The target is a helix-turn-helix transcriptional regulator from Rhizobiaceae.

Target sequence: MAEHIKVVLKRNLASGRPDIANAAQELGLSQRTLQRRIREAGTTFRALLDEVRQELAISLLADASIAIDEIAFLLGYDDASSFYRSFKNWRKTSPHQWRRTNGKTQI

Starting minibinder: GRERIRELRAELEVLNERIVSGLMYVLPNYGGDTSGAIAELKVLSKEYRRVRAEAEAEEEALQ

Computed backbone of the complex, before any changes:
């Protein structure tokens, strides 16, 4: 279930609509039913969305040729500042510094 | 006008579908060759932003 929800979230990132209402509709569930199944899986909708965004961010940052503000857009953020705050929370460093340390030349 | 706005919004829908396809190729389970998908995502992201800006300008011109 959690992996299926992540696939749905990935499909809705760039459109700016990675919310529970859209996820529930795509899965053919009510929002209440989806919330319940997420809790039964031991997680939250926000945690699943953060996992998807973090996974994609790391993959995209590995390629030095894509600008960090482009990455923010692809992950569904309104602006680069919002992405920078989320990434710092996830990895305890900035996306720029992460790329310098862990970019394509390090992989 | 309104016809132009409809055209631009339809183009945005097509670009979104292509962006989604590219993001699916970045997933780790597609192996290690993500360079083509990233190159396409850069082009699509730039084009999406350009078309969106044009649509917003057309909408503003109508009020």
């Amino acid at each position: 279930m959690a992996e299926h929800i992540k696939v749905v979230l990935k499909r809705n990132l760039a459109s700016g609509r990675p919310d529970i209402a859209n996820a529930a509709q795509e899965l053919g569930l009510s929002q209440r039913t989806l919330q319940r199944r997420i809790r039964e899986a031991g997680t939250t909708f926000r945690a699943l969305l953060d996992e998807v965004r973090q996974e994609l961010a790391i993959s995209l940052l590995a390629d030095a040729s894509i600008a960090i503000d482009e990455i923010a857009f692809l992950l569904g953020y309104d602006d680069a500042s919002s992405f920078y705050r989320s990434f710092k929370n996830w990895r305890k460093t900035s996306p720029h510094q992460w790329r310098r340390t862990n970019g394509k030349t390090q992989i | 006008g309104r016809e132009r706005i409809r055209e631009l919004r339809a183009e945005l829908e097509v670009l979104n579908e292509r962006i989604v396809s590219g993001l699916m190729y970045v997933l780790p389970n597609y192996g290690g060759d993500t360079s083509g998908a990233i190159a396409e995502l850069k082009v699509l992201s730039k084009e999406y932003r350009r078309v969106r800006a044009e649509a917003e300008a057309e909408e503003e011109a109508l009020q």

All structures here are modeled, so every effect on binding is a prediction and not a measurement.

The first design is R49→Q, in the binder's second helix. R49 forms salt bridges with target D69 and E70, hydrogen-bonds to the D69 backbone, and rests against E70 and F73. In predicted binding, R49→Q versus the template (the best design so far) goes to the template. The variant has no reliable modeled placement. Glutamine is shorter and neutral, so it probably cannot replace arginine's pairing with this acidic patch.

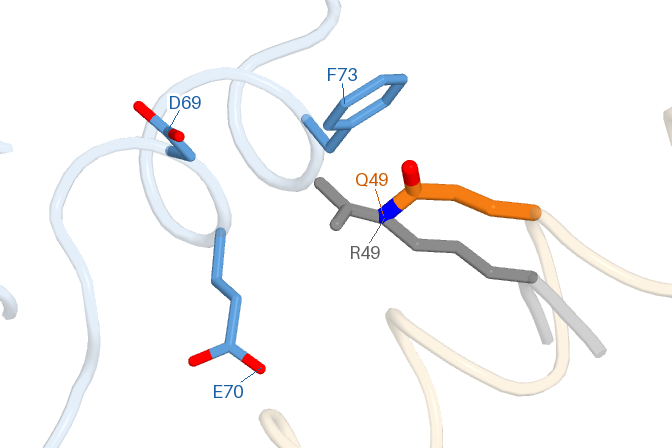
R49→Q beside target D69, E70 and F73, with the old side chain in gray, the new one in orange and target residues in blue. Only one of the repeated predictions is pictured each time, with dashes for its possible hydrogen bonds; some don't hold up in repeat predictions, and the text doesn't count them.

K46→E reverses a charge on the same helix, where the lysine has no consistent contact with the target. With K46→E, the binder is predicted to hold the target less tightly. The modeled arrangement is too uncertain for contacts to explain the loss, though an added negative charge may be unwelcome near target E70.

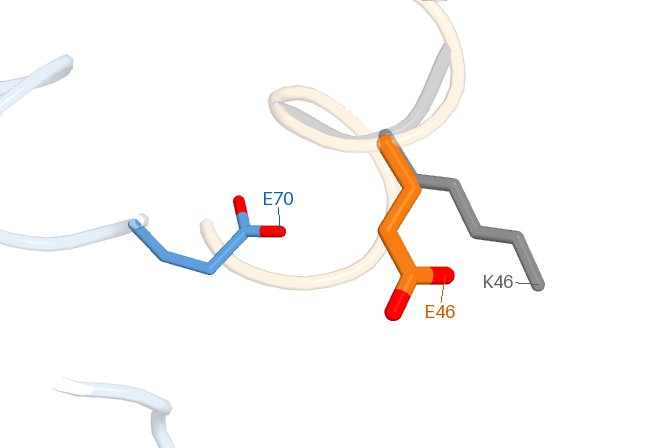
K46→E near target E70, with the variant superimposed on the earlier design's pose.

S45→R replaces a small second-helix residue that sits against target F73. Modeling S45→R suggests poorer binding. No dependable position emerges for the arginine, and one plausible reading is that a spot that fits serine lacks room for such a long side chain.

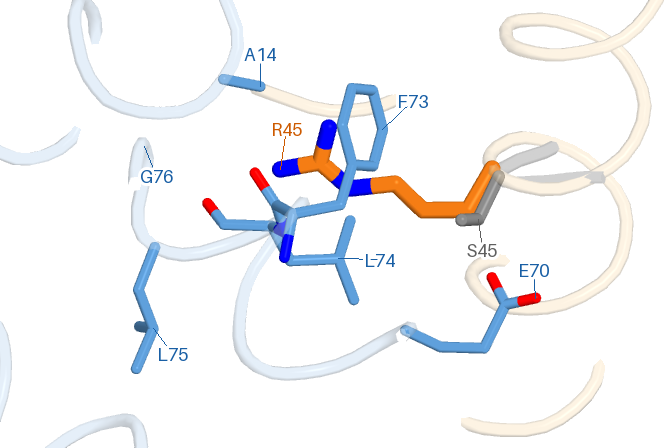
S45→R overlaid on the earlier design's pose, among target A14, E70, F73, L74, L75 and G76.

L27→E is in the binder's first helix, where the leucine leans on target K10 and L56. When it comes to this change, predicted binding gets better. E27 still touches K10 and now forms a salt bridge with it, while its L56 contact drops out, as does the one between binder V26 and target S59. A polar partner for the lysine seems to be worth more than the lost packing. L27→E goes into the template.

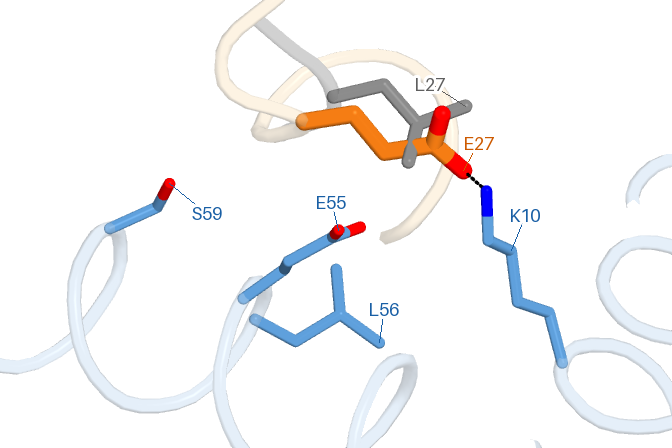
L27→E with target K10, E55, L56 and S59.

S45→R is now made on the template carrying E27, where the serine still lies against target F73. The takeaway is that computed binding deteriorates sharply. Again the model cannot place the variant with confidence. Crowding around F73 remains a reasonable guess, and a change on the other helix would hardly relieve it.

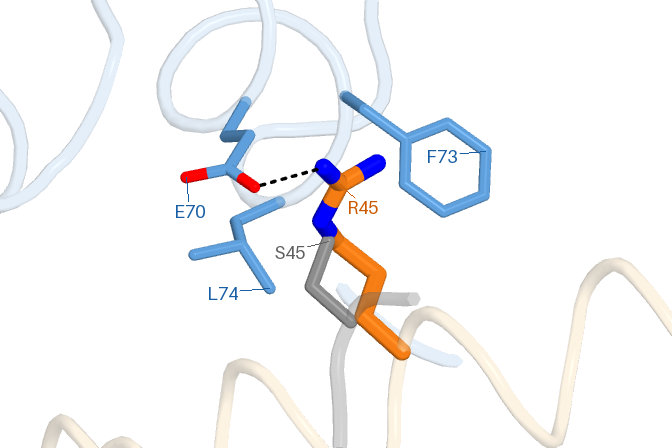
S45→R with target E70, F73 and L74.

M24→E alters a first-helix methionine that makes no lasting contact with the target. This variant's predicted grip is tighter than before. E24 only grazes target K10, but binder L23 now meets target L60, and binder V26 regains target S59. Binder E27 also ends up near the like-charged target E55. The gain may come from extra negative charge near K10, from snugger seating of the helix, or both. The template now carries M24→E + L27→E.

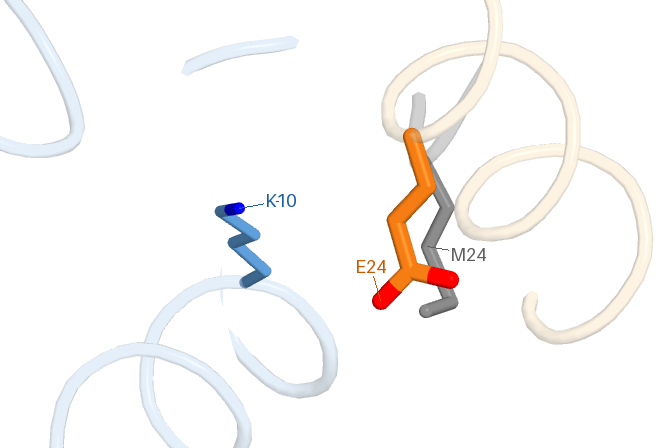
M24→E with target K10.

V20→A trims a first-helix valine that lies against target R11. Set against the template, V20→A comes off worse in predicted binding. Alanine still reaches R11, but binder L23 loses its contact with target L60. The valine's branched bulk may help hold the helix where L23 can pack well.

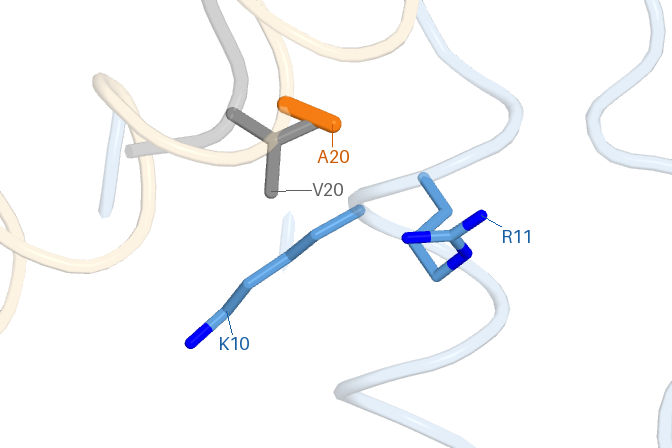
V20→A with target K10 and R11.

I38→V shortens a second-helix residue that touches target D63 and I66. With I38→V, the binder appears in the model to bind just as tightly. Valine keeps the same partners, and a hydrogen bond turns up between the backbone of binder G32 and target K104. Isoleucine's extra carbon looks dispensable against this target loop, but the template keeps I38.

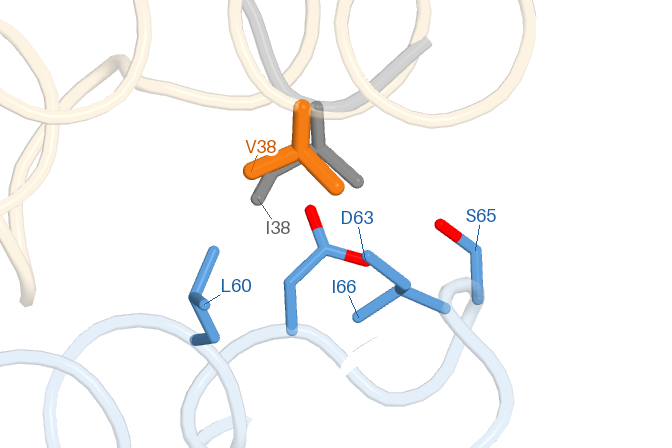
I38→V with target L60, D63, S65 and I66.

L41→V lies a turn further along that helix, where the leucine contacts target L74. The computation for L41→V suggests much poorer binding. There is no trustworthy bound arrangement to inspect. Valine has less reach and is less comfortable in a helix, so it may leave a gap in the hydrophobic packing or unsettle the binder itself.

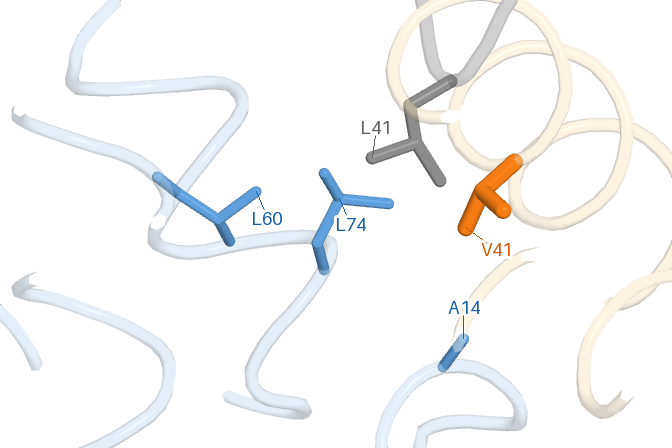
L41→V with target A14, L60 and L74.

E27→F puts an aromatic ring on the first helix. In the current template, E27 forms a salt bridge with target K10, sits near E55, touches L56, and hydrogen-bonds through its backbone to S59. As for E27→F, predicted binding gets far worse. The ring lies against K10 and L56, but the salt bridge is gone and binder L23 loses target L60. Binder N16 shifts its hydrogen bond from the backbone of target R11 to that of S15, and binder V26 picks up target L56. Added nonpolar contact apparently cannot make up for removing K10's polar partner.

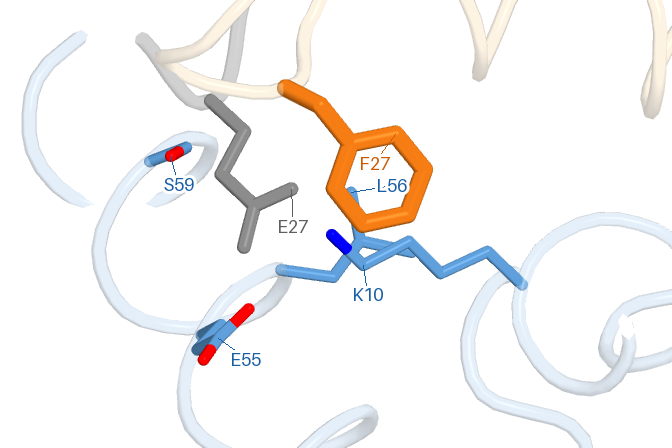
E27→F with target K10, E55, L56 and S59.

V26→L enlarges the neighboring binder residue, which rests on target S59. The upshot for V26→L is that modeled binding deteriorates. Leucine touches both S59 and L60 on the target, and binder S45 gains a contact with target L74. Those additions don't explain the loss, and they show that more contact need not mean a better prediction.

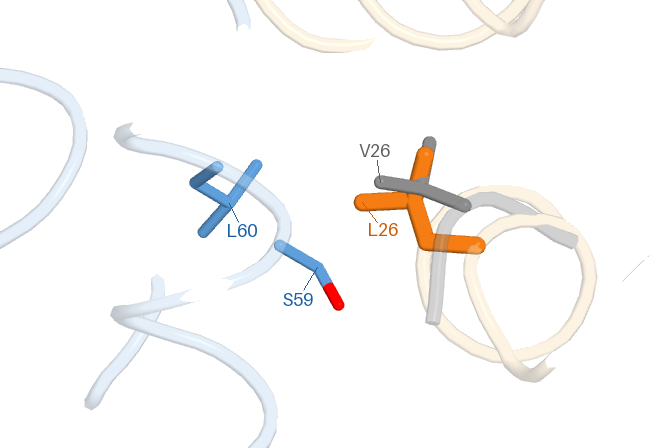
V26→L with target S59 and L60.

E27→K flips the charge of the binder glutamate that pairs with target K10 and lies beside E55 and L56. The variant's grip is predicted to be far looser than before. K27 now sits close to K10, positive against positive, and no longer touches L56. Binder E24 takes up a salt bridge with K10, and binder P28 meets target E55, but these seem insufficient to offset the repulsion and lost packing.

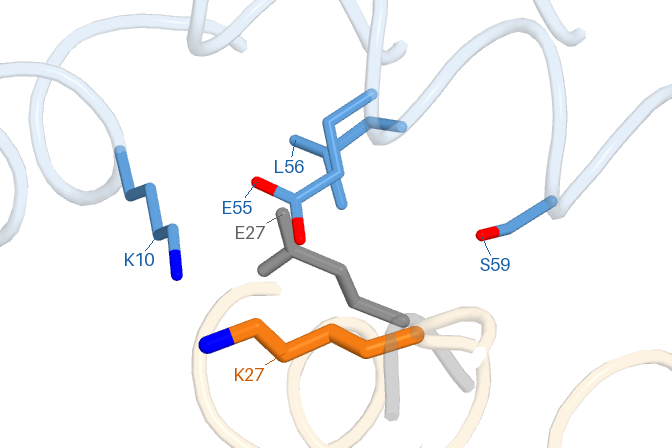
E27→K with target K10, E55, L56 and S59.

P28→K replaces a proline near the end of the binder's first helix, with no persistent target contact. In P28→K versus the template, the predicted advantage goes to the variant. The lysine has no regular partner either, although binder L23 gains a contact with target L74. The effect is probably indirect: proline restricts the backbone and lacks an amide hydrogen, so replacing it may let the helix settle more favorably. P28→K joins M24→E + L27→E in the template.

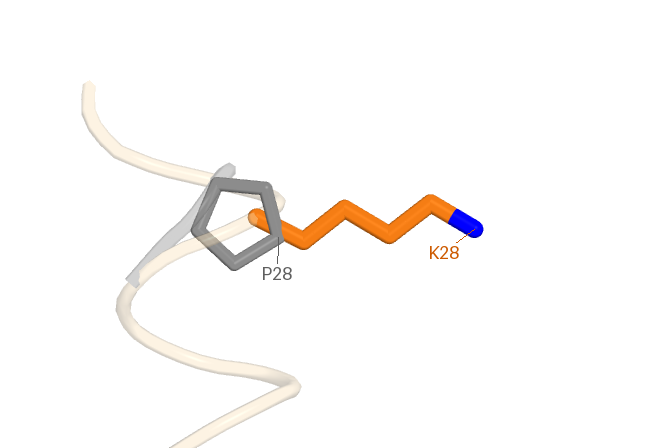
P28→K, with no target residue near enough to be drawn.

E27→Q keeps the side chain's shape and removes its charge. Here binder E27 has its salt bridge to target K10, lies on L56, and is close to the acidic E55. With E27→Q, the binder is expected to bind about as tightly. Glutamine hydrogen-bonds to both K10 and E55 and keeps the L56 contact. Giving up the salt bridge may be balanced by turning repulsion from E55 into a hydrogen bond, which suggests that a suitable polar group matters more than the charge itself. E27 stays in the template.

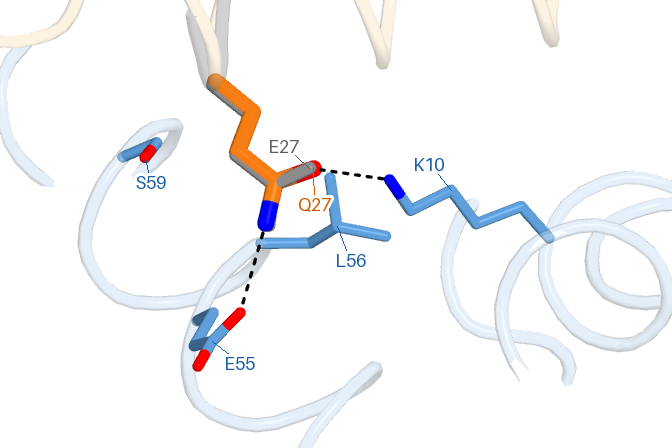
E27→Q with target K10, E55, L56 and S59.

Y30→Q is in the loop between the binder's helices, where the tyrosine spreads across target I58, S59 and A62. Evaluating Y30→Q points to poorer predicted binding. Glutamine touches S59 and hydrogen-bonds to it, but no longer reaches I58 or A62. The ring's broad coverage of this target helix is likely worth more than the new hydrogen bond.

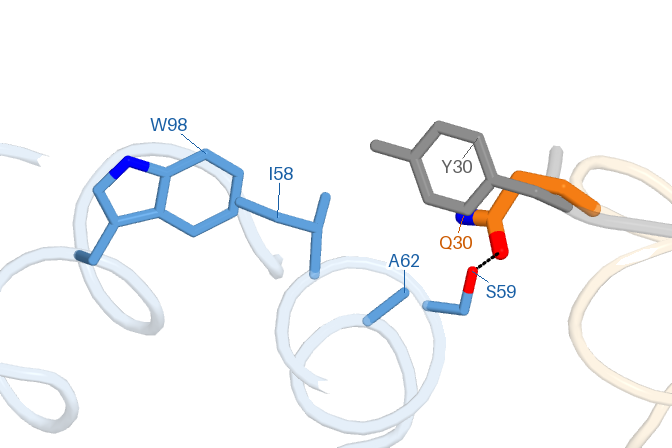
Y30→Q with target I58, S59, A62 and W98.

E27→Y swaps the binder glutamate, paired with target K10 and resting on L56, for a ring bearing a hydroxyl. In this case, computed binding gets much worse. Tyrosine hydrogen-bonds to target E55 and lies against E55 and L56, but it does not engage K10, and binder L23 loses target L56. As with phenylalanine, a bulky ring seems both to sacrifice the polar link to K10 and to disturb the packing of L23.

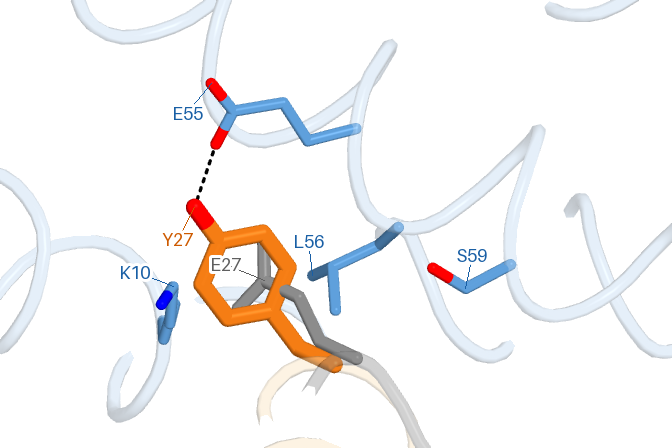
E27→Y with target K10, E55, L56 and S59.

V20→E puts an acid on the first helix where valine contacts target R11. The takeaway for V20→E is that predicted binding deteriorates badly. Glutamate touches R11 without forming a salt bridge, and binder L23 loses target L56. Taken with the alanine result, this suggests that the position needs valine's compact nonpolar bulk, even with an opposite charge nearby.

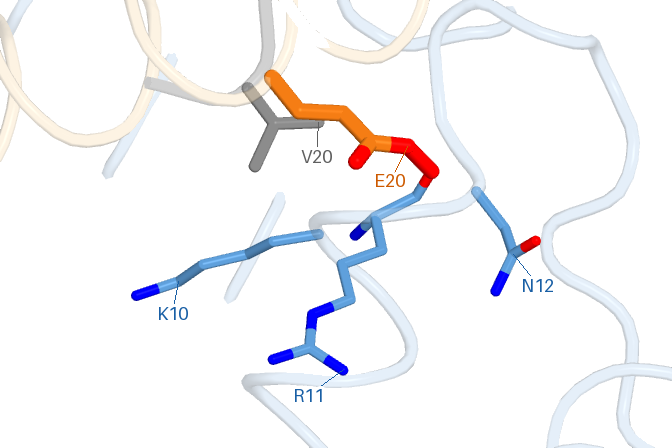
V20→E with target K10, R11 and N12.

The best design overall is M24→E + L27→E + P28→K. It is predicted to bind far better than the starting design, and its interface is modeled with confidence.

Final sequence: GRERIRELRAELEVLNERIVSGLEYVEKNYGGDTSGAIAELKVLSKEYRRVRAEAEAEEEALQ

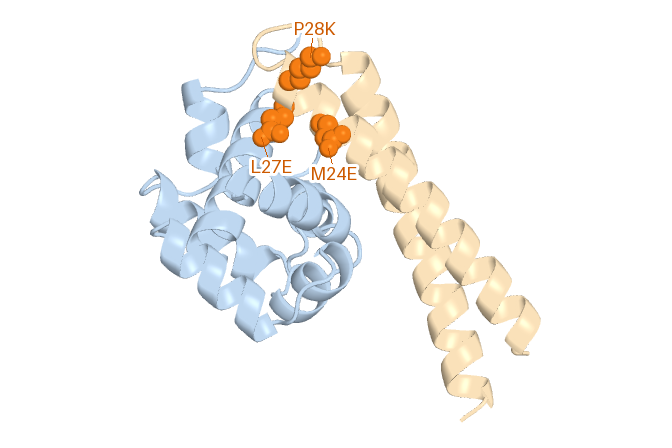
The whole final complex, with the target in pale blue, the binder in pale orange and the side chains changed by M24→E + L27→E + P28→K as orange spheres.

On the binder's first helix, the predictions favor nonpolar packing with polar partners for target K10. Binder I19 and V20 rest on target A14 and R11, respectively, binder L23 nestles among target L56, L60 and L74, and binder N16 hydrogen-bonds to the target's R11 backbone. Valine is preferred to alanine or glutamate at position 20, and to leucine at 26. Position 27 does best with glutamate or glutamine, while aromatic rings and lysine are strongly disfavored. Glutamate at 24 and lysine in place of proline at 28 both help, despite making little or no direct contact.

In the binder's loop, the predictions favor the broad ring of Y30 over glutamine for covering target I58, S59 and A62. On the second helix, position 38 accepts isoleucine or valine, but 41 should stay leucine rather than valine, even though it is not among the final model's direct contacts. Binder K42 engages target S65 and I66, and binder Y48 lies on target F73, though neither is varied here. Around target E70 and F73, the models favor a small serine at binder position 45 and arginine at 49, and they argue against arginine at 45, an acid at 46, or neutral glutamine at 49.